Designing a minibinder against the ribonuclease P protein component

The target is the ribonuclease P protein component from Pseudomonadota.

Target sequence: MFFYFWHRIKGLPIIQQQQLCFPKKNRLLVPSDFQQVFKTGRRQKGAMFTIICTANALPYARLGLAIAKRYIPSAVARNRVRRIIRESFRHYQSILGAVDIVVITQKHLEDLKSACLHKELNQQWQLLRASLNKRS

Starting binder sequence: DPIKLLFGLLQVRLEQMEREGASEEEMREAVRSVFRALRAYRRGDRRRFERLLESIFKEDQFHVLLAMFQ

Backbone model:
């Protein structure tokens, strides 16, 4: 075990460690990939978020986030919402398969409690999974 | 690069407009409006920038652009 990891944790913020749990390969970052999602994707509207999903040619799912300042003005709140979405995605990514996904805020969110956000996201992932199975 | 995304989504939007039966003039006006939006953005006129994009793009496209253009 790397005792550098244990002895160096004292100086590292917890946020950096959380970011290392969401590898870059699962992030949708390139403009052309976003464009493809909007071109071919299917829209799934929820109470707090809209999810757009399209098939990809990779052996895993990717996630892109569009969390607009207009609807969540606080940068701290936006980062917290992004973290919650990424964590929720990480738990579901293996059952979603080879898809590119964009999660979008479209309105002001009155309640940003973790339980409420996780509840909607879980419902959305389950609905998405069911939708993908029907296409077989 | 948010500008590449903007023109990529404009391409998608123009294809949608054509399938919906939009005229050539309506599509040309959408292109002109994107350039007007970019001018507004460069001048710091955020309200005009957002109004112009909202008039051009579908709701989900618009909200992604808002998130990418801070």
């Amino acid at each position: 075990m790397f005792f550098y990891f244990w002895h160096r944790i004292k100086g590292l913020p917890i946020i950096q460690q959380q970011q290392l749990c969401f590898p870059k390969k699962n992030r949708l970052l390139v403009p052309s990939d976003f464009q493809q999602v909007f071109k071919t994707g299917r829209r799934q509207k929820g109470a707090m978020f809209t999810i757009i999903c399209t098939a990809n040619a990779l052996p895993y799912a990717r996630l892109g986030l569009a969390i607009a300042k207009r609807y969540i003005p606080s940068a701290v709140a936006r980062n917290r919402v992004r973290r919650i979405i990424r964590e929720s995605f990480r738990h579901y990514q293996s059952i979603l398969g080879a898809v590119d996904i964009v999660v979008i805020t479209q309105k002001h969110l009155e309640d940003l409690k973790s339980a409420c956000l996780h509840k909607e996201l879980n419902q959305q992932w389950q609905l998405l999974r069911a939708s993908l199975n029907k296409r077989s | 690069d948010p500008i590449k995304l903007l023109f990529g989504l404009l391409q998608v939007r123009l294809e949608q407009m054509e399938r919906e039966g939009a005229s050539e003039e309506e599509m040309r006006e959408a292109v002109r409006s994107v350039f007007r939006a970019l001018r507004a953005y460069r001048r710091g006129d955020r309200r005009r920038f957002e109004r112009l994009l909202e008039s051009i793009f579908k709701e989900d496209q618009f909200h992604v652009l808002l998130a990418m253009f801070q």

All structures here are computed rather than measured, so read every effect on binding as a prediction.

Q: What does Glu50Phe, in the binder's third helix, do to the starting design?

A: The change is predicted to be neutral. Glu50 forms a salt bridge with target Arg70, whereas phenylalanine only grazes that residue. Elsewhere, binder Leu66 gains contact with target Ala68. The salt bridge may contribute little, or the new packing may offset its loss. The starting sequence remains the working design.

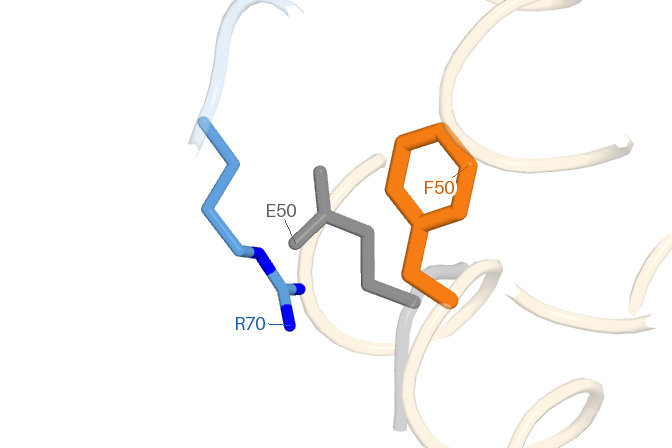
Glu50Phe beside target Arg70, with the old side chain in gray, the new one in orange and the target in blue. Each close-up shows one of several predicted models, with close polar atoms joined by dashes; the text follows the consensus of the predictions, so the two can differ.

Q: How does His63Asn, in the binder's fourth helix, fare?

A: The modelled interaction gets stronger. Histidine hydrogen-bonds to target Tyr71 and rests against both Tyr71 and Gln106. Asparagine keeps the bond and the packing with Tyr71 while letting go of Gln106, which suggests that a smaller polar group serves the tyrosine more comfortably. Asn63 enters the working design.

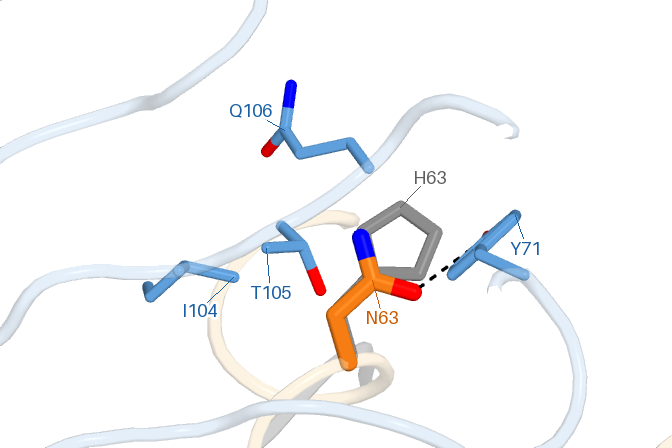
His63Asn with target Tyr71, Ile104, Thr105 and Gln106.

Q: What happens when Leu5His in the first helix is combined with Gln61Met in the fourth?

A: The pair scores above the working design. Leu5 touches target Pro31, and histidine reaches Phe34 as well. Met61 lies against target Phe38 as glutamine did, and binder Val12 also gains contact with that ring. A flat imidazole and a nonpolar methionine are both plausible partners for aromatic residues, but this trial cannot divide the credit. Both changes are carried forward.

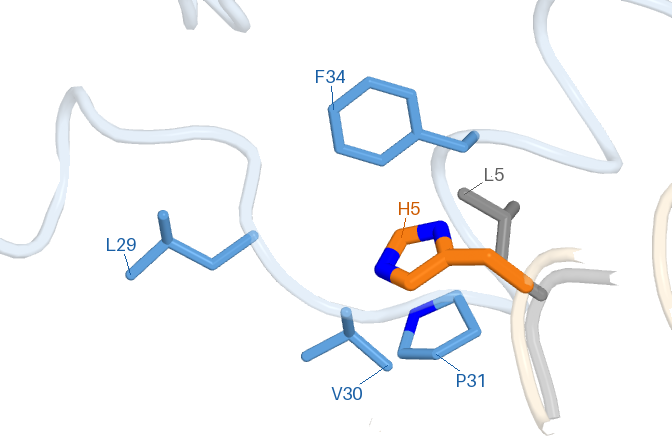
Leu5His with target Leu29, Val30, Pro31 and Phe34.

Q: What is the effect of Val12Ala, in the first helix?

A: It is predicted to be strongly deleterious. Valine sits against target Gln35, Phe38 and Lys39, and with alanine the binder can no longer be placed reliably on the target. There are no new contacts to compare, but valine's two extra methyl groups probably fill an important space. Val12 stays.

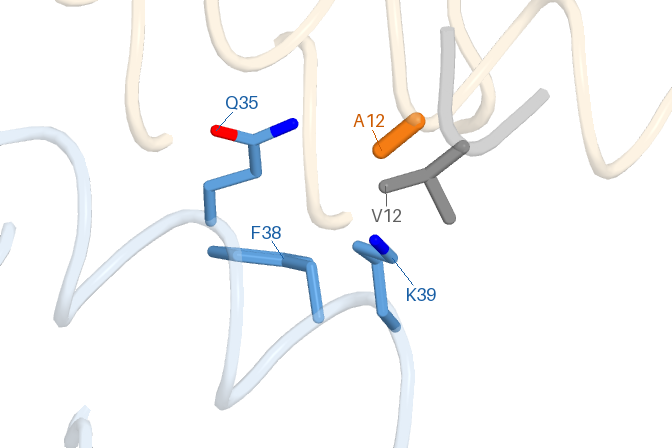
Val12Ala with target Gln35, Phe38 and Lys39.

Q: How do Asp60Glu and Leu66Phe, both in the fourth helix, perform together?

A: They score far below the working design. Asp60 forms a salt bridge with target Arg43 and lies against Phe38 and Ile52. The longer glutamate keeps Arg43 and Ile52 but loses Phe38. Phe66 contacts target Arg70 as leucine did, while binder Phe62 leaves that arginine and binder Glu54 gains a salt bridge to it. Disturbed packing at either site could be responsible, even with the charge preserved. Neither change is kept.

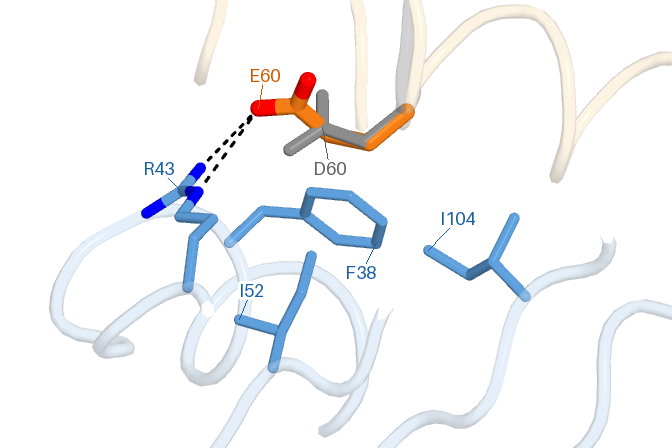
Asp60Glu with target Phe38, Arg43, Ile52 and Ile104, the old binder laid onto the new pose.

Q: What about Met61Trp with its neighbour Phe62Gln?

A: This combination is expected to hurt badly. In the working design, Met61 meets target Phe38 and Phe62 meets target Arg70, while the variant has no dependable bound arrangement. Tryptophan may be too bulky beside Phe38, or the loss of an aromatic face against arginine may be costly. The trial does not separate these possibilities, and both changes are dropped.

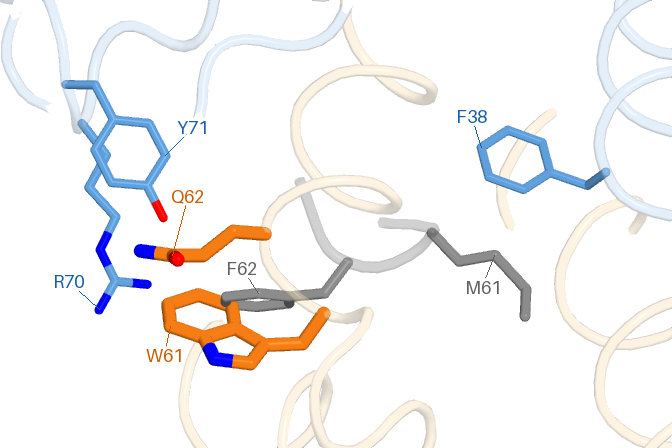
Met61Trp and Phe62Gln with target Phe38, Arg70 and Tyr71, the variant laid onto the earlier design's pose.

Q: What does Val12Gln do in the first helix?

A: The modelled interaction gets much weaker. Valine's contacts with target Gln35, Phe38 and Lys39 give way to a complex too uncertain to interpret. Glutamine is longer and polar, so together with the alanine result this suggests a site suited to a compact, branched, nonpolar side chain. The working design keeps valine.

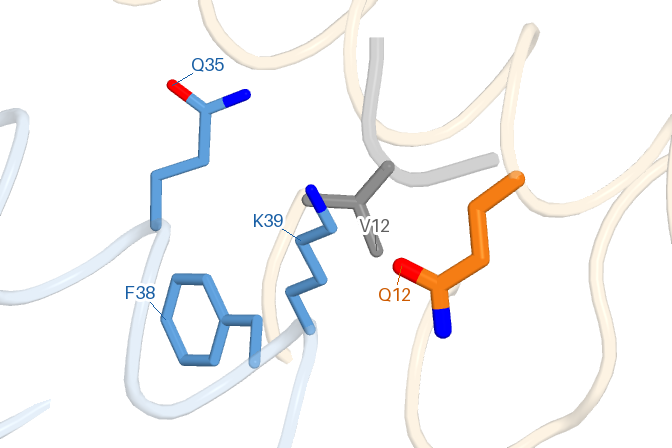
Val12Gln with target Gln35, Phe38 and Lys39.

Q: How does the design respond to Gly8Pro, in the first helix?

A: The change is predicted to be harmless, though no improvement. Proline retains glycine's backbone hydrogen bond to target Gln35 and adds packing against Pro31 and Gln35. Binder His5 also reaches target Val30, and the salt bridge to target Arg70 passes from binder Glu50 to Glu54. Proline often strains a helix, which might cancel the value of the added packing. Gly8 is retained.

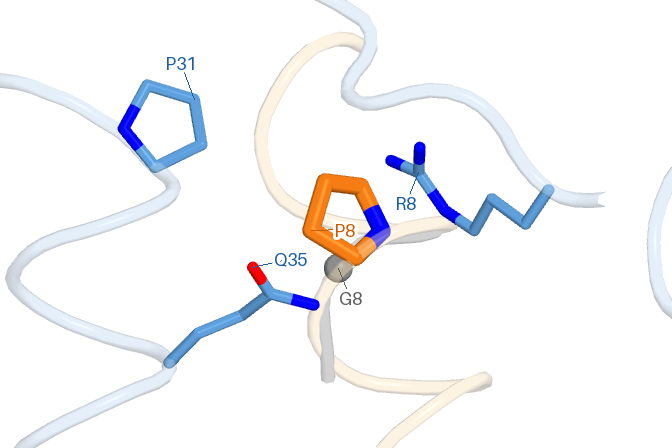
Gly8Pro with target Arg8, Pro31 and Gln35, the old binder laid onto the new pose.

Q: What follows from Leu9Phe, one position along?

A: It is predicted to be very harmful. Leucine contacts target Phe38, and phenylalanine spreads across Phe34, Gln35 and Phe38. However, binder Gln11 loses its hydrogen bond to target Gln35, and binder Val12 loses contact with Phe38. The larger ring appears to gain its contacts at its neighbours' expense, so Leu9 stays.

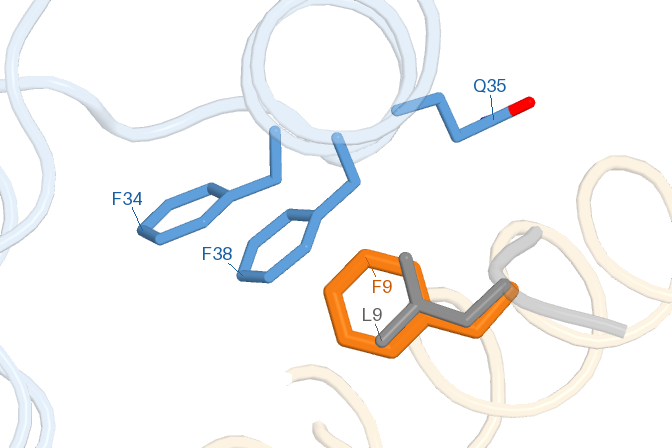
Leu9Phe with target Phe34, Gln35 and Phe38.

Q: What is the effect of Asp1Glu, at the binder's amino terminus?

A: The variant scores about level with the working design. Neither acidic side chain makes a lasting contact with the target from this loop, which fits the lack of an effect. The change is not adopted.

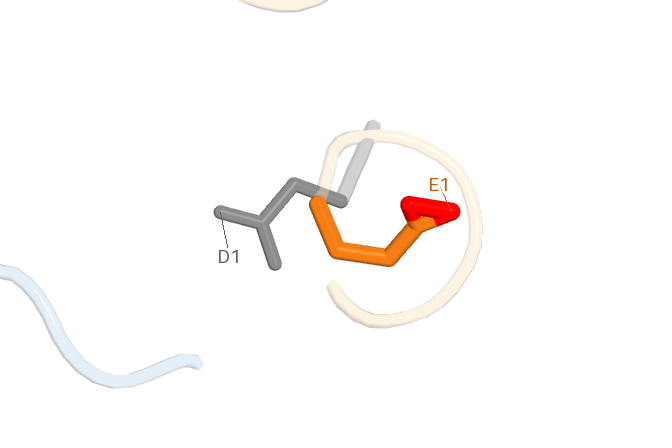
Asp1Glu, with no target residue near enough to draw.

Q: What is the effect of Gln70Ile, at the binder's carboxyl terminus?

A: The variant scores far below the working design. Glutamine in this loop only brushes target Lys69, and isoleucine makes no consistent contact. So small a difference in contacts does not explain so large a drop. Gln70 is kept.

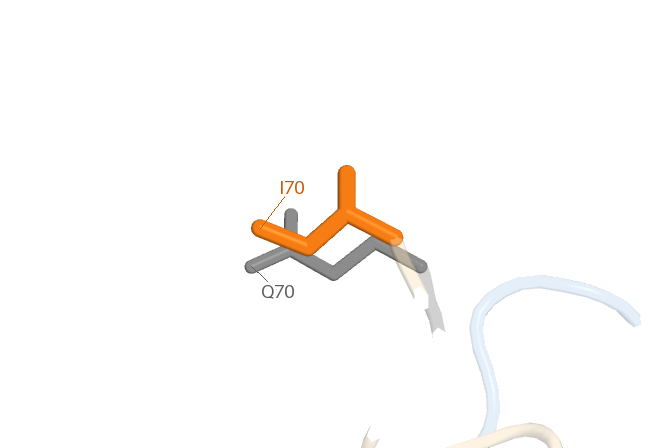
Gln70Ile, with no target residue near enough to draw.

Q: How does Leu9Ile in the first helix fare alongside Val64Pro in the fourth?

A: Together they are predicted to be severely deleterious. Leu9 ordinarily touches target Phe38, and Val64 nestles among target Phe34, Phe38, Ala66 and Ile104, but the variant cannot be positioned with confidence. Proline lacks a backbone amide hydrogen and may distort the fourth helix, while isoleucine's different branching may fit poorly. Neither is tested alone, and both are set aside.

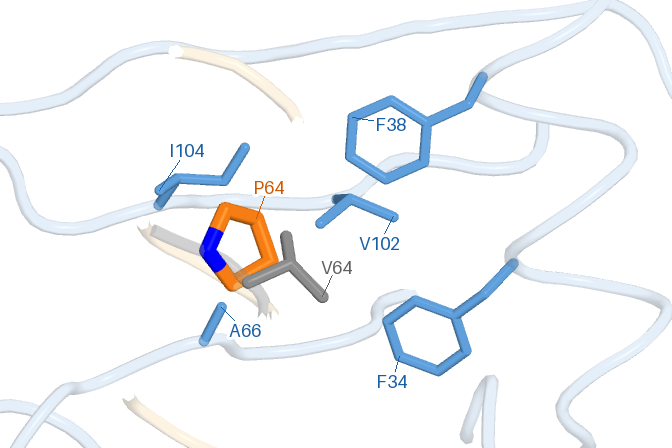
Val64Pro with target Phe34, Phe38, Ala66, Val102 and Ile104, the variant laid onto the earlier design's pose.

Q: What does His5Ala do in the first helix?

A: It is expected to hurt. Alanine still touches target Pro31 but loses histidine's contact with Phe34. The original leucine also lacks that contact, so reaching Phe34 is a plausible part of histidine's value. His5 remains in the working design.

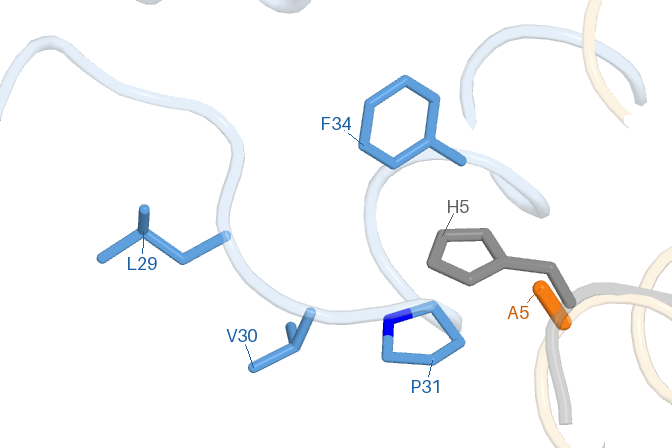
His5Ala with target Leu29, Val30, Pro31 and Phe34.

Q: What happens with Val64Phe, in the fourth helix?

A: The modelled interaction gets much stronger. Phenylalanine keeps valine's contacts with target Phe34, Phe38 and Ala66, and exchanges Ile104 for Val102. Binder Met68 meanwhile shifts from target Phe34 to Ala66. The ring probably fills this hydrophobic hollow between the target's helix and strands more completely, with aromatic partners alongside it. Phe64 joins the working design.

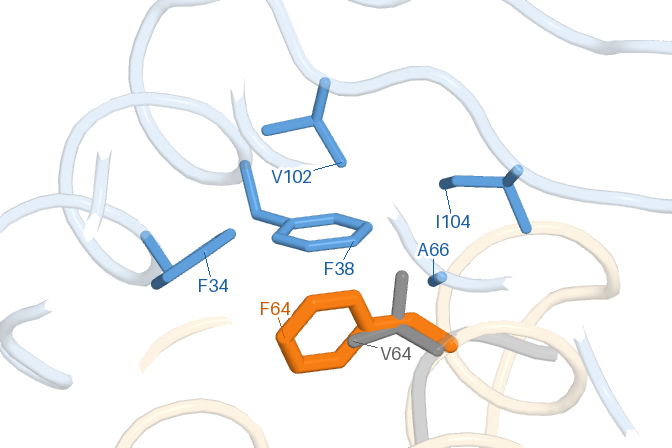
Val64Phe with target Phe34, Phe38, Ala66, Val102 and Ile104.

Q: What results from pairing Val12Tyr with Phe64Val?

A: The pair is predicted to be very harmful. Tyr12 keeps the contacts with target Gln35, Phe38 and Lys39 and adds a hydrogen bond to the Phe38 backbone. Val64 holds target Phe38 and Ala66 and picks up Ile104, but loses Phe34 and Val102. Binder Met68 moves from target Ala66 back to Phe34, and binder Asn63 gains target Ile104. Binder Gln11 loses its bond to target Gln35, and binder Gln70 loses target Lys39. Giving up Phe64 likely explains much of the drop, leaving tyrosine's own effect uncertain. Neither change is kept.

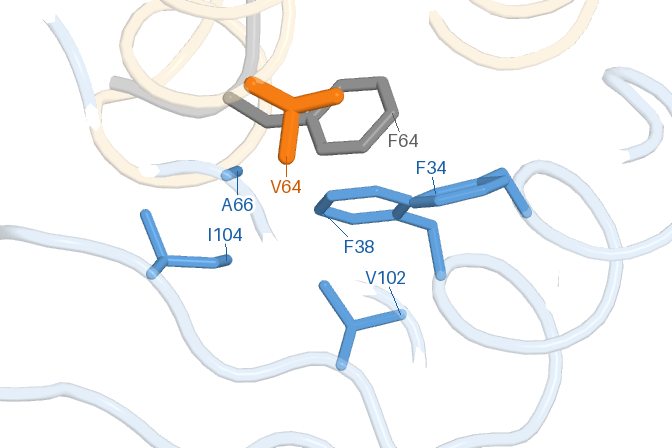
Phe64Val with target Phe34, Phe38, Ala66, Val102 and Ile104.

Q: How does Leu9Phe combine with Phe64Met?

A: The variant scores far below the working design. Methionine keeps target Phe34, Phe38 and Ala66 but misses Val102, and Phe9 again extends from target Phe38 onto Phe34 and Gln35. Binder Gly8 and Gln11 lose their hydrogen bonds to Gln35, binder Met68 loses target Ala66, and binder Asn63 gains target Ile104. Since Leu9Phe is already predicted to be very harmful alone, methionine's share is unclear. Both changes are dropped.

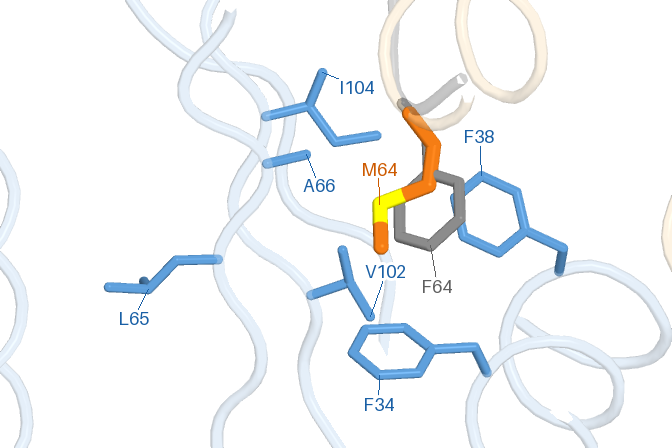
Phe64Met with target Phe34, Phe38, Leu65, Ala66, Val102 and Ile104.

The best design overall carries Leu5His, Gln61Met, His63Asn and Val64Phe. It scores far above the starting design, and its interface is predicted with confidence.

Final binder sequence: DPIKHLFGLLQVRLEQMEREGASEEEMREAVRSVFRALRAYRRGDRRRFERLLESIFKEDMFNFLLAMFQ

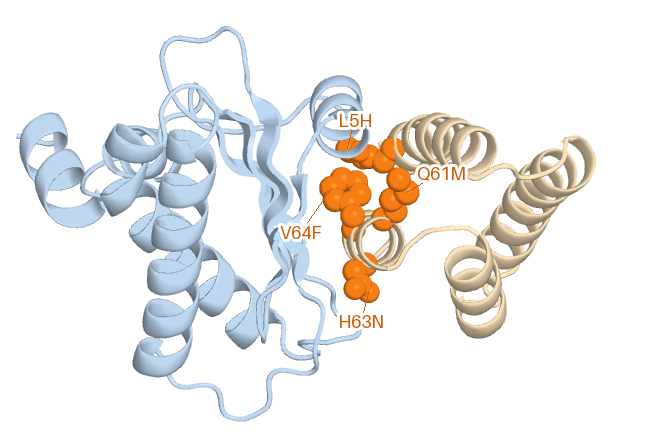
The whole final complex, with the target in pale blue, the binder in pale orange and the side chains that differ from the start as orange spheres.

The predictions favor a binder whose first and fourth helices together cover the hydrophobic surface around target Phe34 and Phe38. The largest gain comes from phenylalanine at binder position 64, which touches both rings and reaches target Ala66 and Val102. Around it, the preferred binder residues are leucine at 9, valine at 12 and histidine at 5. Methionine at 61 also lies on target Phe38, although its separate benefit is untested.

At the polar edges, the predictions favor asparagine at binder position 63 against target Tyr71. The best model also has hydrogen bonds from binder Gly8 and Gln11 to target Gln35, and from binder Gln70 to the backbone of target Ile67 and Lys69. Binder Glu15, Glu50, Glu59 and Asp60 pair with target Lys39, Arg70, Lys45 and Arg43 respectively, though the Glu50 bridge appears dispensable.

The predictions argue against alanine or glutamine at binder position 12, phenylalanine at 9, alanine at 5 and isoleucine at 70. Asp60Glu with Leu66Phe, Met61Trp with Phe62Gln, and Leu9Ile with Val64Pro are disfavored as pairs. Added bulk looks most useful where the target has room for it and the neighbouring hydrogen bonds survive.